Biochemist: A proline near the very end of the target, a DUF1841 domain-containing protein from unclassified Nitrospirota, nestles against the framework of our starting nanobody.

The target sequence is: MLFDKDNQWRFTTIAKRRLETGNLEGDDALISAAMDLHPELDAMWDLGELSATPQEVNGTVVNPFIHTALHVLIEKQLLDKSPPEAVETLNVLTGRGADRHEAVHAIAAVYAELYFTSFRRGQSFEETSYIELLRQLVVSPE

The starting nanobody is: QVQLVESGGGLVQVGGSLRLSCVVSGSVSDYLIMGWYRQAPGKRREMVADIIGFGFTLYAGSVKGRFTISRDNAKKTSYLQMNNVKPEDTGVYYCRLVPKKPYWGQGTQVTVSS

Structure prediction before any mutation:
């Protein structure tokens, strides 16, 4: 599963390694880069299992692990251009005034909402529904 | 059947504030995106703000810092708080709901005068 404990432990390990100036490659480098964009979460990685629970950060509630994992997920979609609609959405959102970080977060929000809604209903995640929601986010109204 | 009813439009002076509301009625199980769009006379309808899922918000560059979108799921209502309004904010404001197929309201007029 995208948000399992084994993956959560990987994130806390990388949070330590990135400070020790070790070499990070592949997905670990993506995780480190996402952490660089979120210094407000730096202290959360010291909380062990609690880093995968809701935390109050700067007046908002965020799950540090889920937030960062979604960021990495979307960055991988953009690198792979799969689905191509992720790249198209990024380009349209930035053209409307979002910076790249905001655009990635918007795409992540669409993915997360569909993922958790499907999970609550005991349904599988459907990529075609995700793609359609991305299209609806960026469709030009007539 | 789903209906979207906008309210709160009207006349507002430059630099003033206005709050638009959009009430969703009818049977809708999920709505992942709620948004506000506007259309000025002779122009295409443009995005103003979206709120996605758990409350992530996006804004058109022209309104960023001045407008705030929010939602109240218990009341099935979306709000657009318009602050420091400018003449270019004049237009018909439509709310939008995207469960799987987009739904649009009929619009509410906002007129900004000096």
């Amino acid at each position: 599963m995208l948000f399992d404990k084994d993956n959560q432990w990987r994130f806390t390990t990388i949070a330590k390694r990135r400070l020790e100036t070790g070499n990070l490659e592949g997905d670990d480098a993506l995780i480190s880069a996402a952490m660089d964009l979120h210094p407000e979460l730096d202290a959360m990685w010291d909380l062990g299992e609690l880093s995968a629970t809701p935390q109050e950060v700067n007046g908002t509630v965020v799950n540090p692990f889920i937030h960062t994992a979604l960021h990495v997920l979307i960055e991988k979609q953009l690198l792979d251009k799969s689905p191509p609609e992720a790249v198209e959405t990024l380009n349209v959102l930035t053209g409307r005034g979002a910076d790249r970080h905001e655009a990635v977060h918007a795409i992540a929000a669409v993915y997360a909402e569909l993922y958790f809604t499907s999970f609550r209903r005991g349904q599988s995640f459907e990529e075609t529904s995700y793609i359609e929601l991305l299209r609806q986010l960026v469709v030009s109204p007539e | 059947q789903v209906q979207l009813v906008e309210s709160g439009g009207g006349l507002v002076q430059v630099g003033g504030s206005l709050r638009l509301s959009c009430v969703v009625s009818g049977s809708v199980s999920d709505y992942l995106i709620m948004g506000w769009y506007r259309q000025a006379p002779g122009k295409r309808r443009e995005m103003v703000a979206d709120i996605i899922g758990f409350g992530f918000t996006l804004y058109a560059g022209s309104v960023k810092g001045r407008f705030t979108i929010s939602r109240d799921n218990a009341k099935k209502t979306s709000y657009l708080q318009m602050n420091n309004v400018k003449p270019e904010d004049t237009g018909v404001y439509y709310c939008r709901l995207v469960p799987k197929k987009p739904y649009w309201g009929q619009g509410t007029q906002v007129t900004v005068s000096s």

Structural biologist: Every structure and binding outcome here is a computed prediction, with no assay behind it. Numbering runs sequentially along each chain, without an antibody scheme.

Biochemist: The first variant combines D30N in CDR1 with F54Y in CDR2. D30 forms a salt bridge with target R121, while F54 grazes target E113. What happens?

Structural biologist: The pair is predicted to improve binding and is carried forward. N30 has no stable contact, and Y54 only brushes target E113 and R120. Binder L58 gains contact with target E102, while binder R96 loses a hydrogen bond to target Q136. These contacts don't explain the gain.

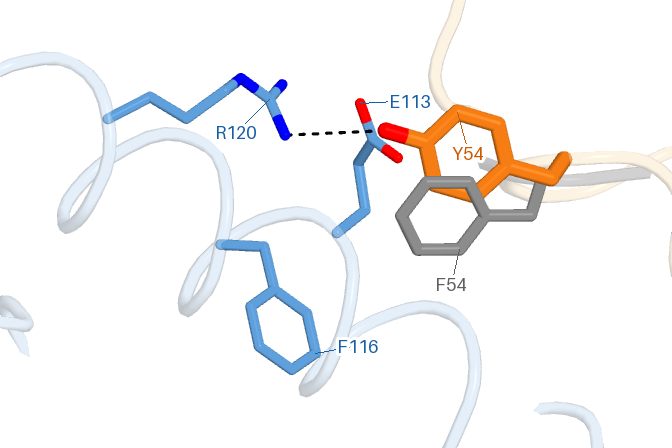
F54Y near target E113, F116 and R120, with the old side chain gray, the new one orange and the target's residues blue. The close-ups each come from a single predicted structure, whose polar contacts are dashed; the text counts only contacts that most of the models share.

Biochemist: What about L32H in CDR1, where the leucine rests against target E113 and L133?

Structural biologist: It is expected to help, and joins the best design so far. H32 keeps both contacts, reaches target T117 and hydrogen-bonds to E113. Histidine probably suits this partly polar spot because it can both pack and donate a hydrogen bond to a carboxylate. Among other gains, binder N30 hydrogen-bonds to target R121.

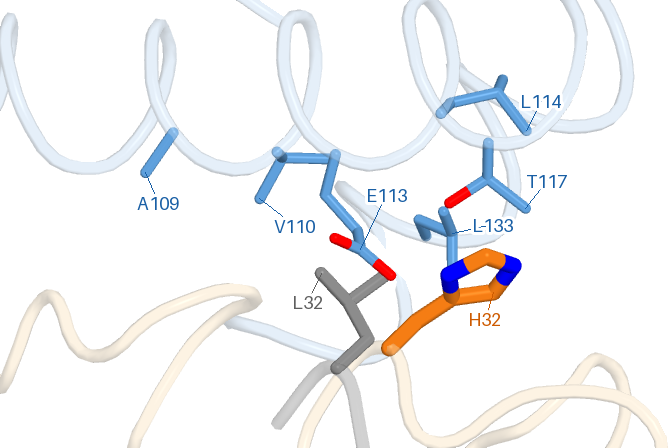
L32H among target E113, L114, T117 and L133.

Biochemist: L58 in CDR2 lies against target L93, E102, A106 and L137. How does L58G fare?

Structural biologist: It is predicted to impair binding severely and is dropped. No reliable bound arrangement emerges, so there are no new contacts to read. Glycine likely leaves a largely hydrophobic patch uncovered, and may also loosen the backbone.

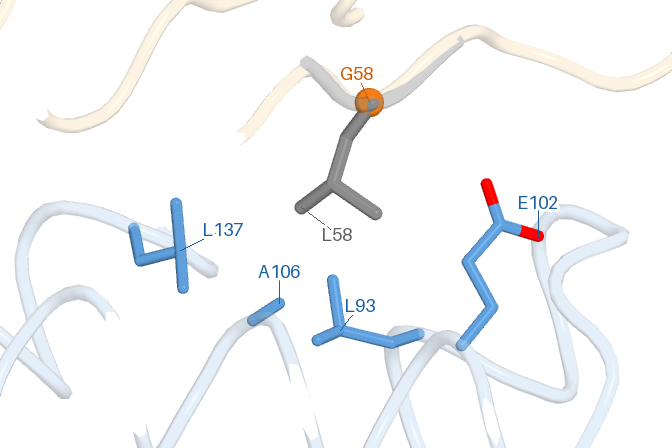
L58G, laid onto the earlier design's pose, with target L93, E102, A106 and L137.

Biochemist: And Y59G with V98I? Y59 in CDR2 skims the target's R96, and V98 in CDR3 sits against target Q136.

Structural biologist: Predicted binding is about the same, and neither is kept. I98 still meets Q136, while G59 has no lasting contact. Binder L58 loses target L137, and binder R96 loses a hydrogen bond to Q136. The tyrosine ring seems to contribute little.

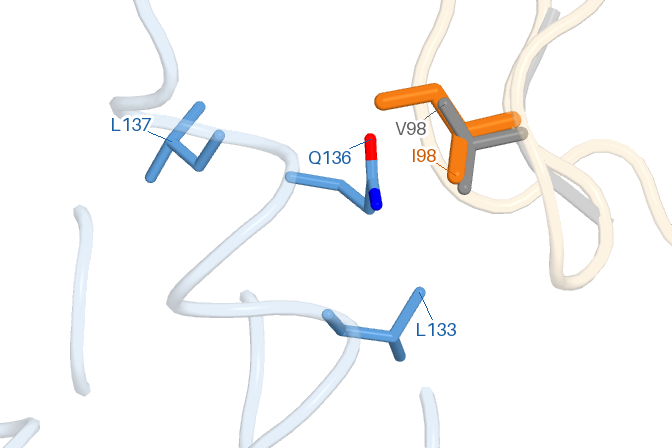
V98I beside target L133, Q136 and L137.

Biochemist: I33 in CDR1 touches target L137. What does I33R do?

Structural biologist: It is expected to hurt badly, so isoleucine stays. The nanobody can't be placed with confidence. A long, charged side chain is probably a poor partner for the target's leucine, since burying a charge is costly.

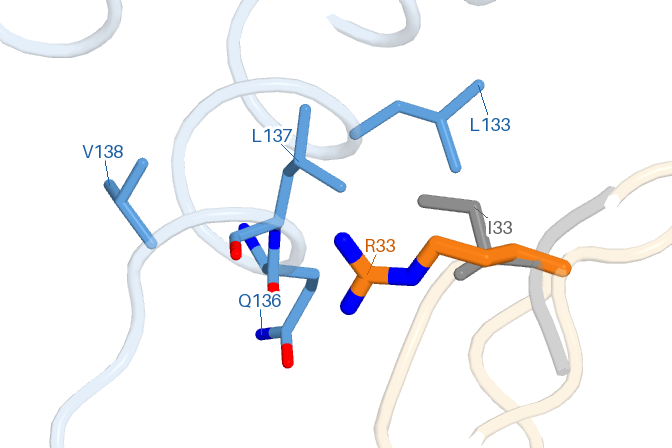
I33R, overlaid on the earlier pose, with target L133, Q136, L137 and V138.

Biochemist: Next, I52L accompanies L58G. I52 in CDR2 sits among target A106, A109, V110 and L137, adjoining the patch under L58.

Structural biologist: This variant is predicted to impair binding greatly and is discarded. It gives no dependable complex. L58G alone does the same, so the effect of leucine at 52 remains unknown.

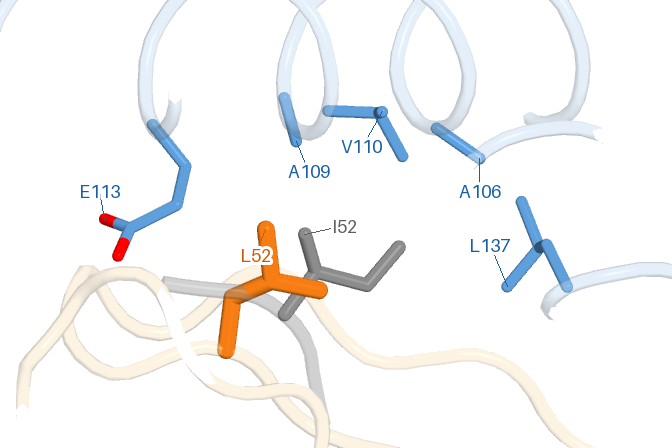
I52L, placed on the earlier pose, with target A106, A109, V110 and L137.

Biochemist: What if I52T, in that hydrophobic patch, comes with R96G and P102T in CDR3? Binder R96 hydrogen-bonds to the backbone and side chain of target Q136, and P102 leans on the same glutamine.

Structural biologist: Together they are expected to hurt greatly, and none is retained. No convincing pose emerges. Threonine offers less hydrophobic surface and glycine can't replace arginine's hydrogen bonds, but any of the substitutions could be responsible.

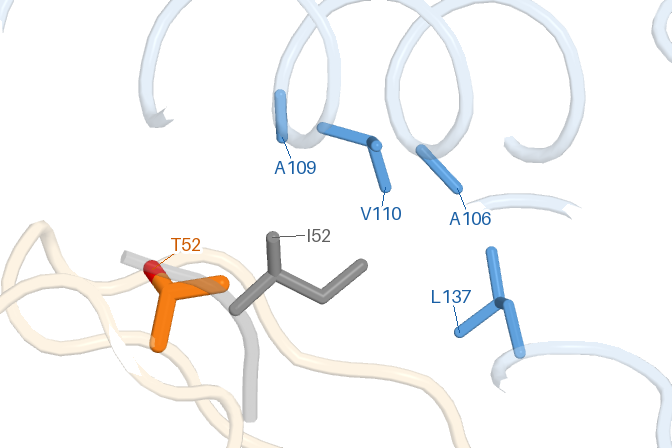
I52T, overlaid on the earlier pose, with target A106, A109, V110 and L137.

Biochemist: How about S29E, Y54F and T57P? S29 in CDR1 makes a backbone hydrogen bond to target R121. Y54 brushes target E113 and R120, and T57 grazes target E102.

Structural biologist: Binding is expected to stay roughly level, so the best design so far stands. E29 keeps the backbone bond, which needs no particular side chain. F54 and P57 make no persistent contact, and binder L58 loses E102. These positions appear fairly tolerant.

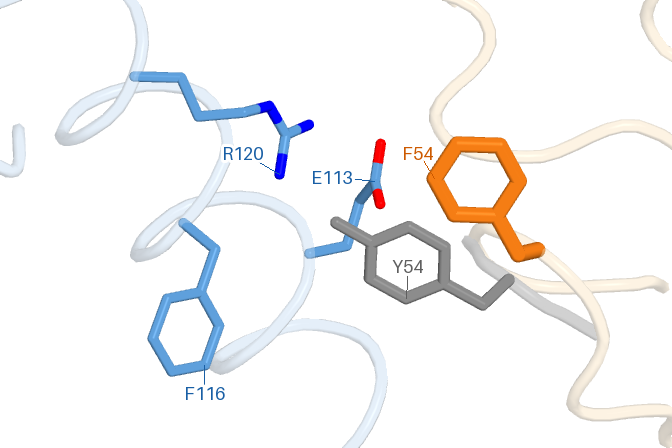
Y54F near target E113, F116 and R120.

Biochemist: Y54F appears again, now with S29D and P99S. S29 and Y54 start with those same contacts, and P99 in CDR3 has no regular partner.

Structural biologist: This combination is predicted to improve binding and becomes the best design so far. F54 now packs against target E113 and F116, while D29 and S99 have no stable contacts. Some contacts go, including binder N30's bond to target R121. The ring packing may contribute, but Y54F also appears in the preceding, neutral variant, so it can't take sole credit.

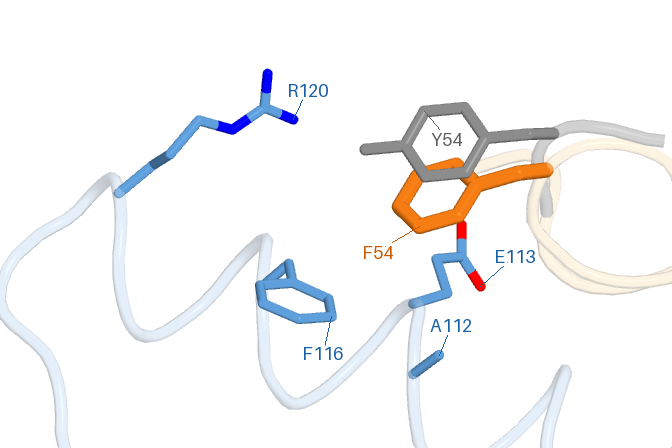
Y54F with target A112, E113, F116 and R120.

Biochemist: From there, what about Y59F with R96D? Y59 skims the target's R96, while the binder's own R96 holds target Q136.

Structural biologist: They are predicted to impair binding sharply and are left behind. The bound arrangement is uncertain. Since an earlier variant tolerates glycine at 59, suspicion falls on R96D: aspartate is short, oppositely charged and unable to donate arginine's hydrogen bonds.

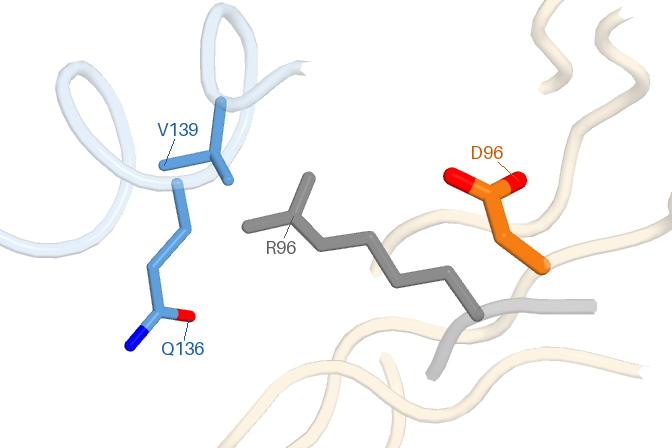
Binder R96D with target Q136 and V139.

Biochemist: Consider F54L, F56E and L58P, all in CDR2. On the target, F54 meets E113 and F116; F56 covers E102, H105, A106 and A109; and L58 touches L93, E102 and A106.

Structural biologist: The set is expected to hurt and isn't kept. L54 loses steady contact, E56 retains only H105 and A109, and P58 just reaches A106. New CDR1 hydrogen bonds to target R121 don't compensate. Thinner coverage of the helix is the likely cause, perhaps with repulsion between binder E56 and target E102.

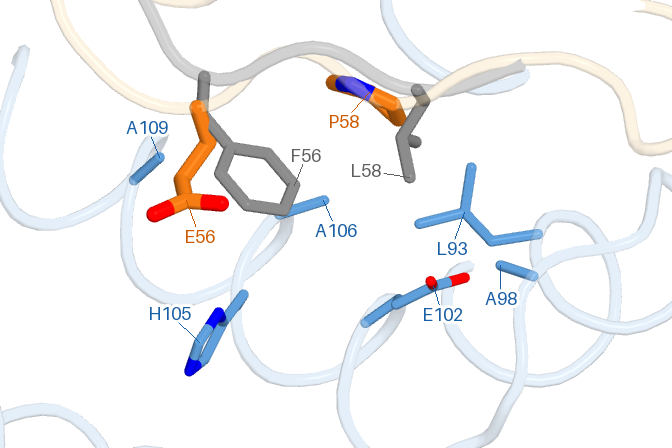
F56E and L58P with target L93, E102, H105, A106 and A109.

Biochemist: What of I52F with L58V? I52 still contacts target A106, A109, V110 and L137, and L58 the neighboring patch around target L93.

Structural biologist: The pair is predicted to impair binding severely and is rejected. There is no trustworthy pose. Both substitutions remain hydrophobic, which suggests that shape matters: phenylalanine may crowd the helix, or valine may fall short of it.

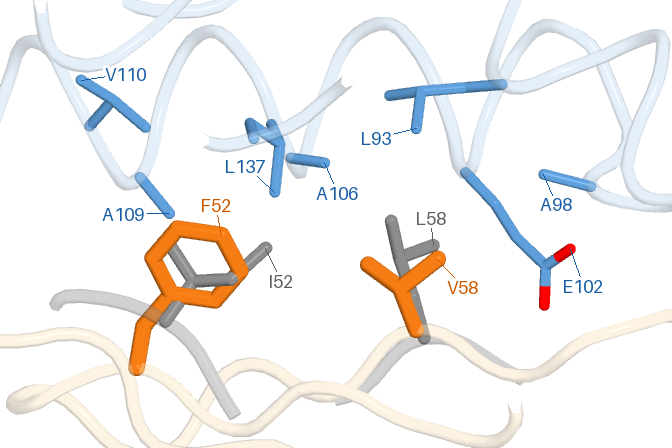
I52F and L58V, laid onto the earlier pose, with target L93, A106, A109, V110 and L137.

Biochemist: Then come H32V, I52Y and G53L. H32 bonds to target E113 and touches target L133, I52 occupies its usual patch, and G53 lightly contacts target A109 and E113.

Structural biologist: They are expected to hurt a great deal, and none is adopted. V32 keeps only packing against E113. Y52 hydrogen-bonds to target A106's backbone but loses target V110 and L137, and binder I33 loses L137 too. L53 makes a backbone hydrogen bond to E113. The new polar contacts apparently can't repay the lost hydrophobic packing.

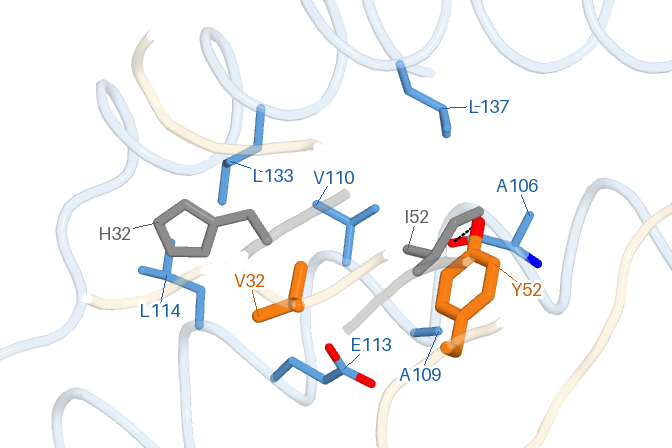
I52Y and H32V with target A106, V110, E113, L133 and L137.

Biochemist: Suppose G53L comes with F56L instead. The glycine sits lightly by target A109 and E113, and the ring spans the target helix from E102 to A109.

Structural biologist: That is predicted to impair binding heavily, so the best design so far holds. L53 packs against target A109, V110 and E113, but binder I52 loses A109 and V110, and L56 touches only target H105. Bulk at 53 may displace I52, though losing the ring could matter as much.

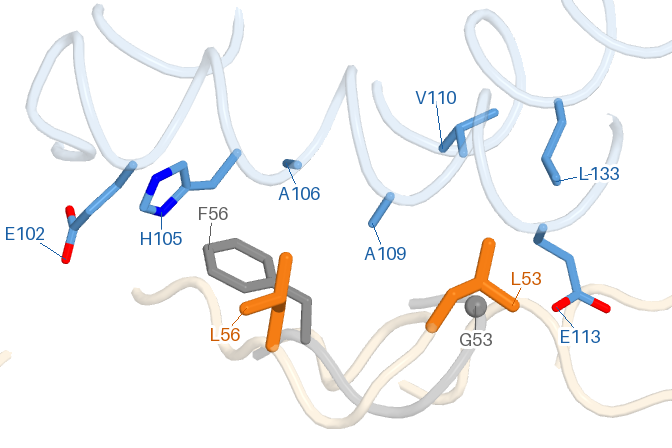
F56L and G53L with target E102, H105, A109, V110 and E113.

Biochemist: What does P102V do alone, where the CDR3 proline rests on target Q136?

Structural biologist: It is expected to hurt, and proline stays. V102 still touches Q136, but contacts shift elsewhere. Despite some gains, binder F54 loses target E113 and F116, and binder F56 loses target E102. Proline's rigidity may help set how the whole nanobody sits.

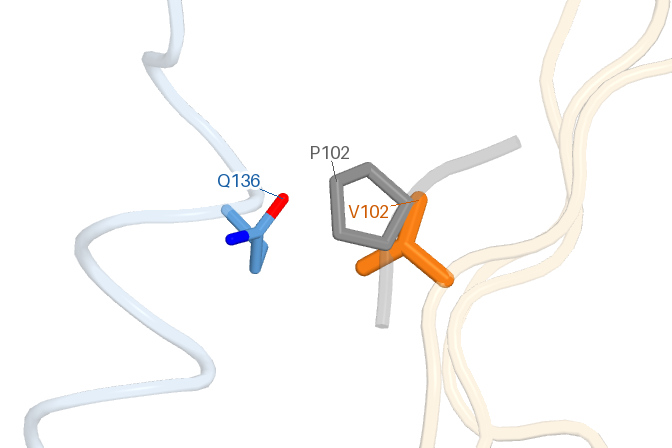
P102V beside target Q136.

Biochemist: And Y31W, I52D and Y59F? Y31 in CDR1 grazes target E113, Y59 grazes target R96, and I52 lies against target A106, A109, V110 and L137.

Structural biologist: This variant is predicted to impair binding drastically and is set aside. It has no well-defined placement. I52D is the likeliest cause, because it would bury a carboxylate among nonpolar side chains, although its effect isn't isolated.

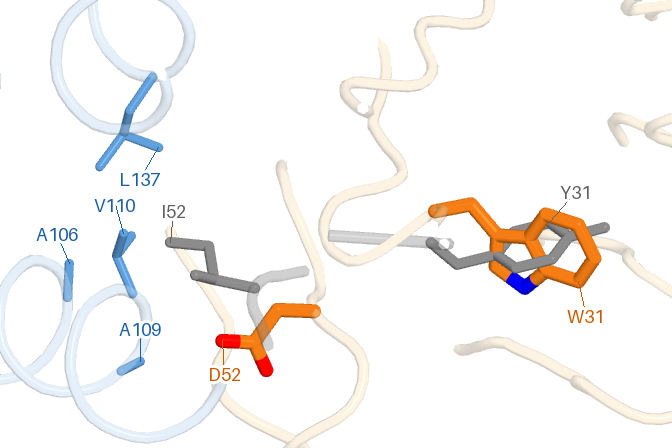
I52D and Y31W, overlaid on the earlier pose, with target A106, A109, V110 and L137.

Biochemist: How do I52S, L58V and R96H fare? I52 and L58 flank target A106, and binder R96 hydrogen-bonds to target Q136.

Structural biologist: They are expected to hurt severely and aren't carried forward. No credible complex is predicted. Smaller side chains probably weaken the hydrophobic packing, and histidine lacks arginine's reach, but their shares can't be separated.

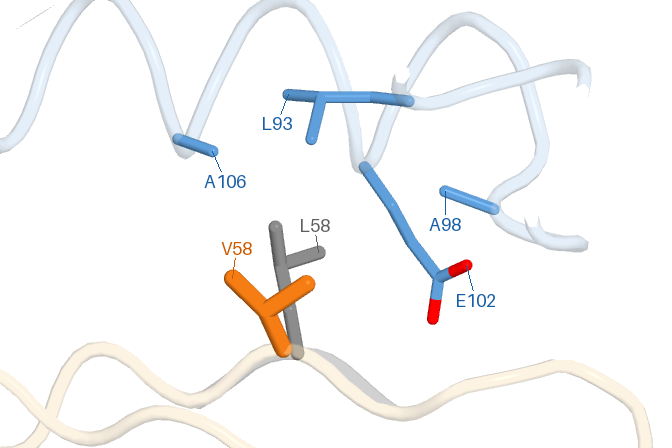
L58V, placed on the earlier pose, with target L93, A98, E102 and A106.

Biochemist: What about H32P, F56Y and P102R? On the target, H32 engages E113 and L133, F56 covers E102, H105, A106 and A109, and P102 meets Q136.

Structural biologist: The combination is predicted to impair binding greatly and is dropped. P32 keeps its packing but loses the E113 hydrogen bond. Y56 keeps its contacts and bonds to E102's backbone, while R102 moves to target V139. Binder F54 loses its packing, and binder R96 loses a bond to Q136. Given the single substitutions at 32 and 102, changes there plausibly explain the loss.

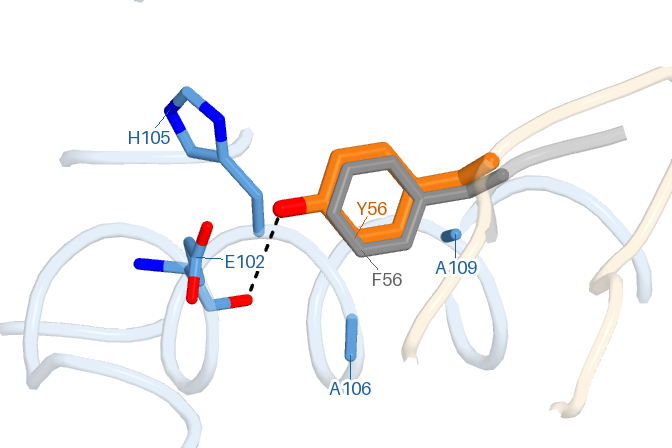
F56Y with target E102, H105, A106 and A109.

Biochemist: Which design comes out best overall?

Structural biologist: The one carrying S29D, D30N, L32H and P99S, with position 54 back to phenylalanine. It is predicted to bind far better than the start, with moderate confidence in the modelled interface.

Its sequence is: QVQLVESGGGLVQVGGSLRLSCVVSGSVDNYHIMGWYRQAPGKRREMVADIIGFGFTLYAGSVKGRFTISRDNAKKTSYLQMNNVKPEDTGVYYCRLVSKKPYWGQGTQVTVSS

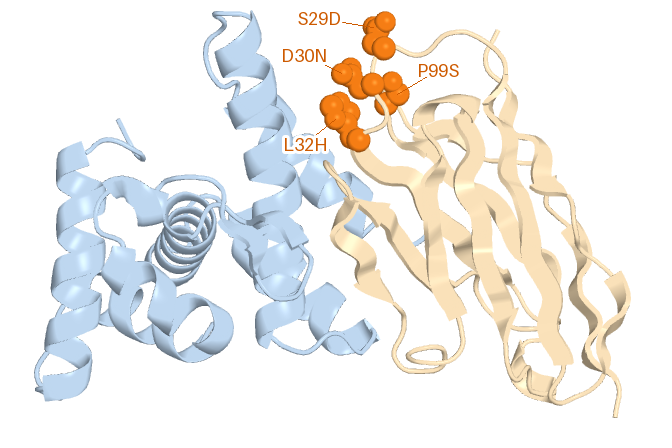
The whole final complex, with the target pale blue, the binder pale orange and side chains that differ from the start as orange spheres.

Biochemist: So what does this target want from a binder?

Structural biologist: The predictions favor closely fitted hydrophobic side chains over target L93, A106, A109, V110 and L137: isoleucine at binder positions 33 and 52, an aromatic ring at 56 and leucine at 58. Single substitutions support 33 and 58, while the evidence for 52 and 56 comes from combinations.

Around that patch, they favor binder H32 bonding to target E113, the only improvement isolated, with binder F54 near target F116 and binder R96 and P102 against target Q136. In the binder's framework, Y37, R45 and W104 surround target P141, and K64 pairs with target E102, though no variant tests these.

Binder positions 29 and 59 look more forgiving, and the salt bridge to target R121 seems dispensable. The predictions argue against putting charge into the hydrophobic patch, resizing 52, adding bulk at 53, trimming 56 or 58, or trading close packing for extra hydrogen bonds.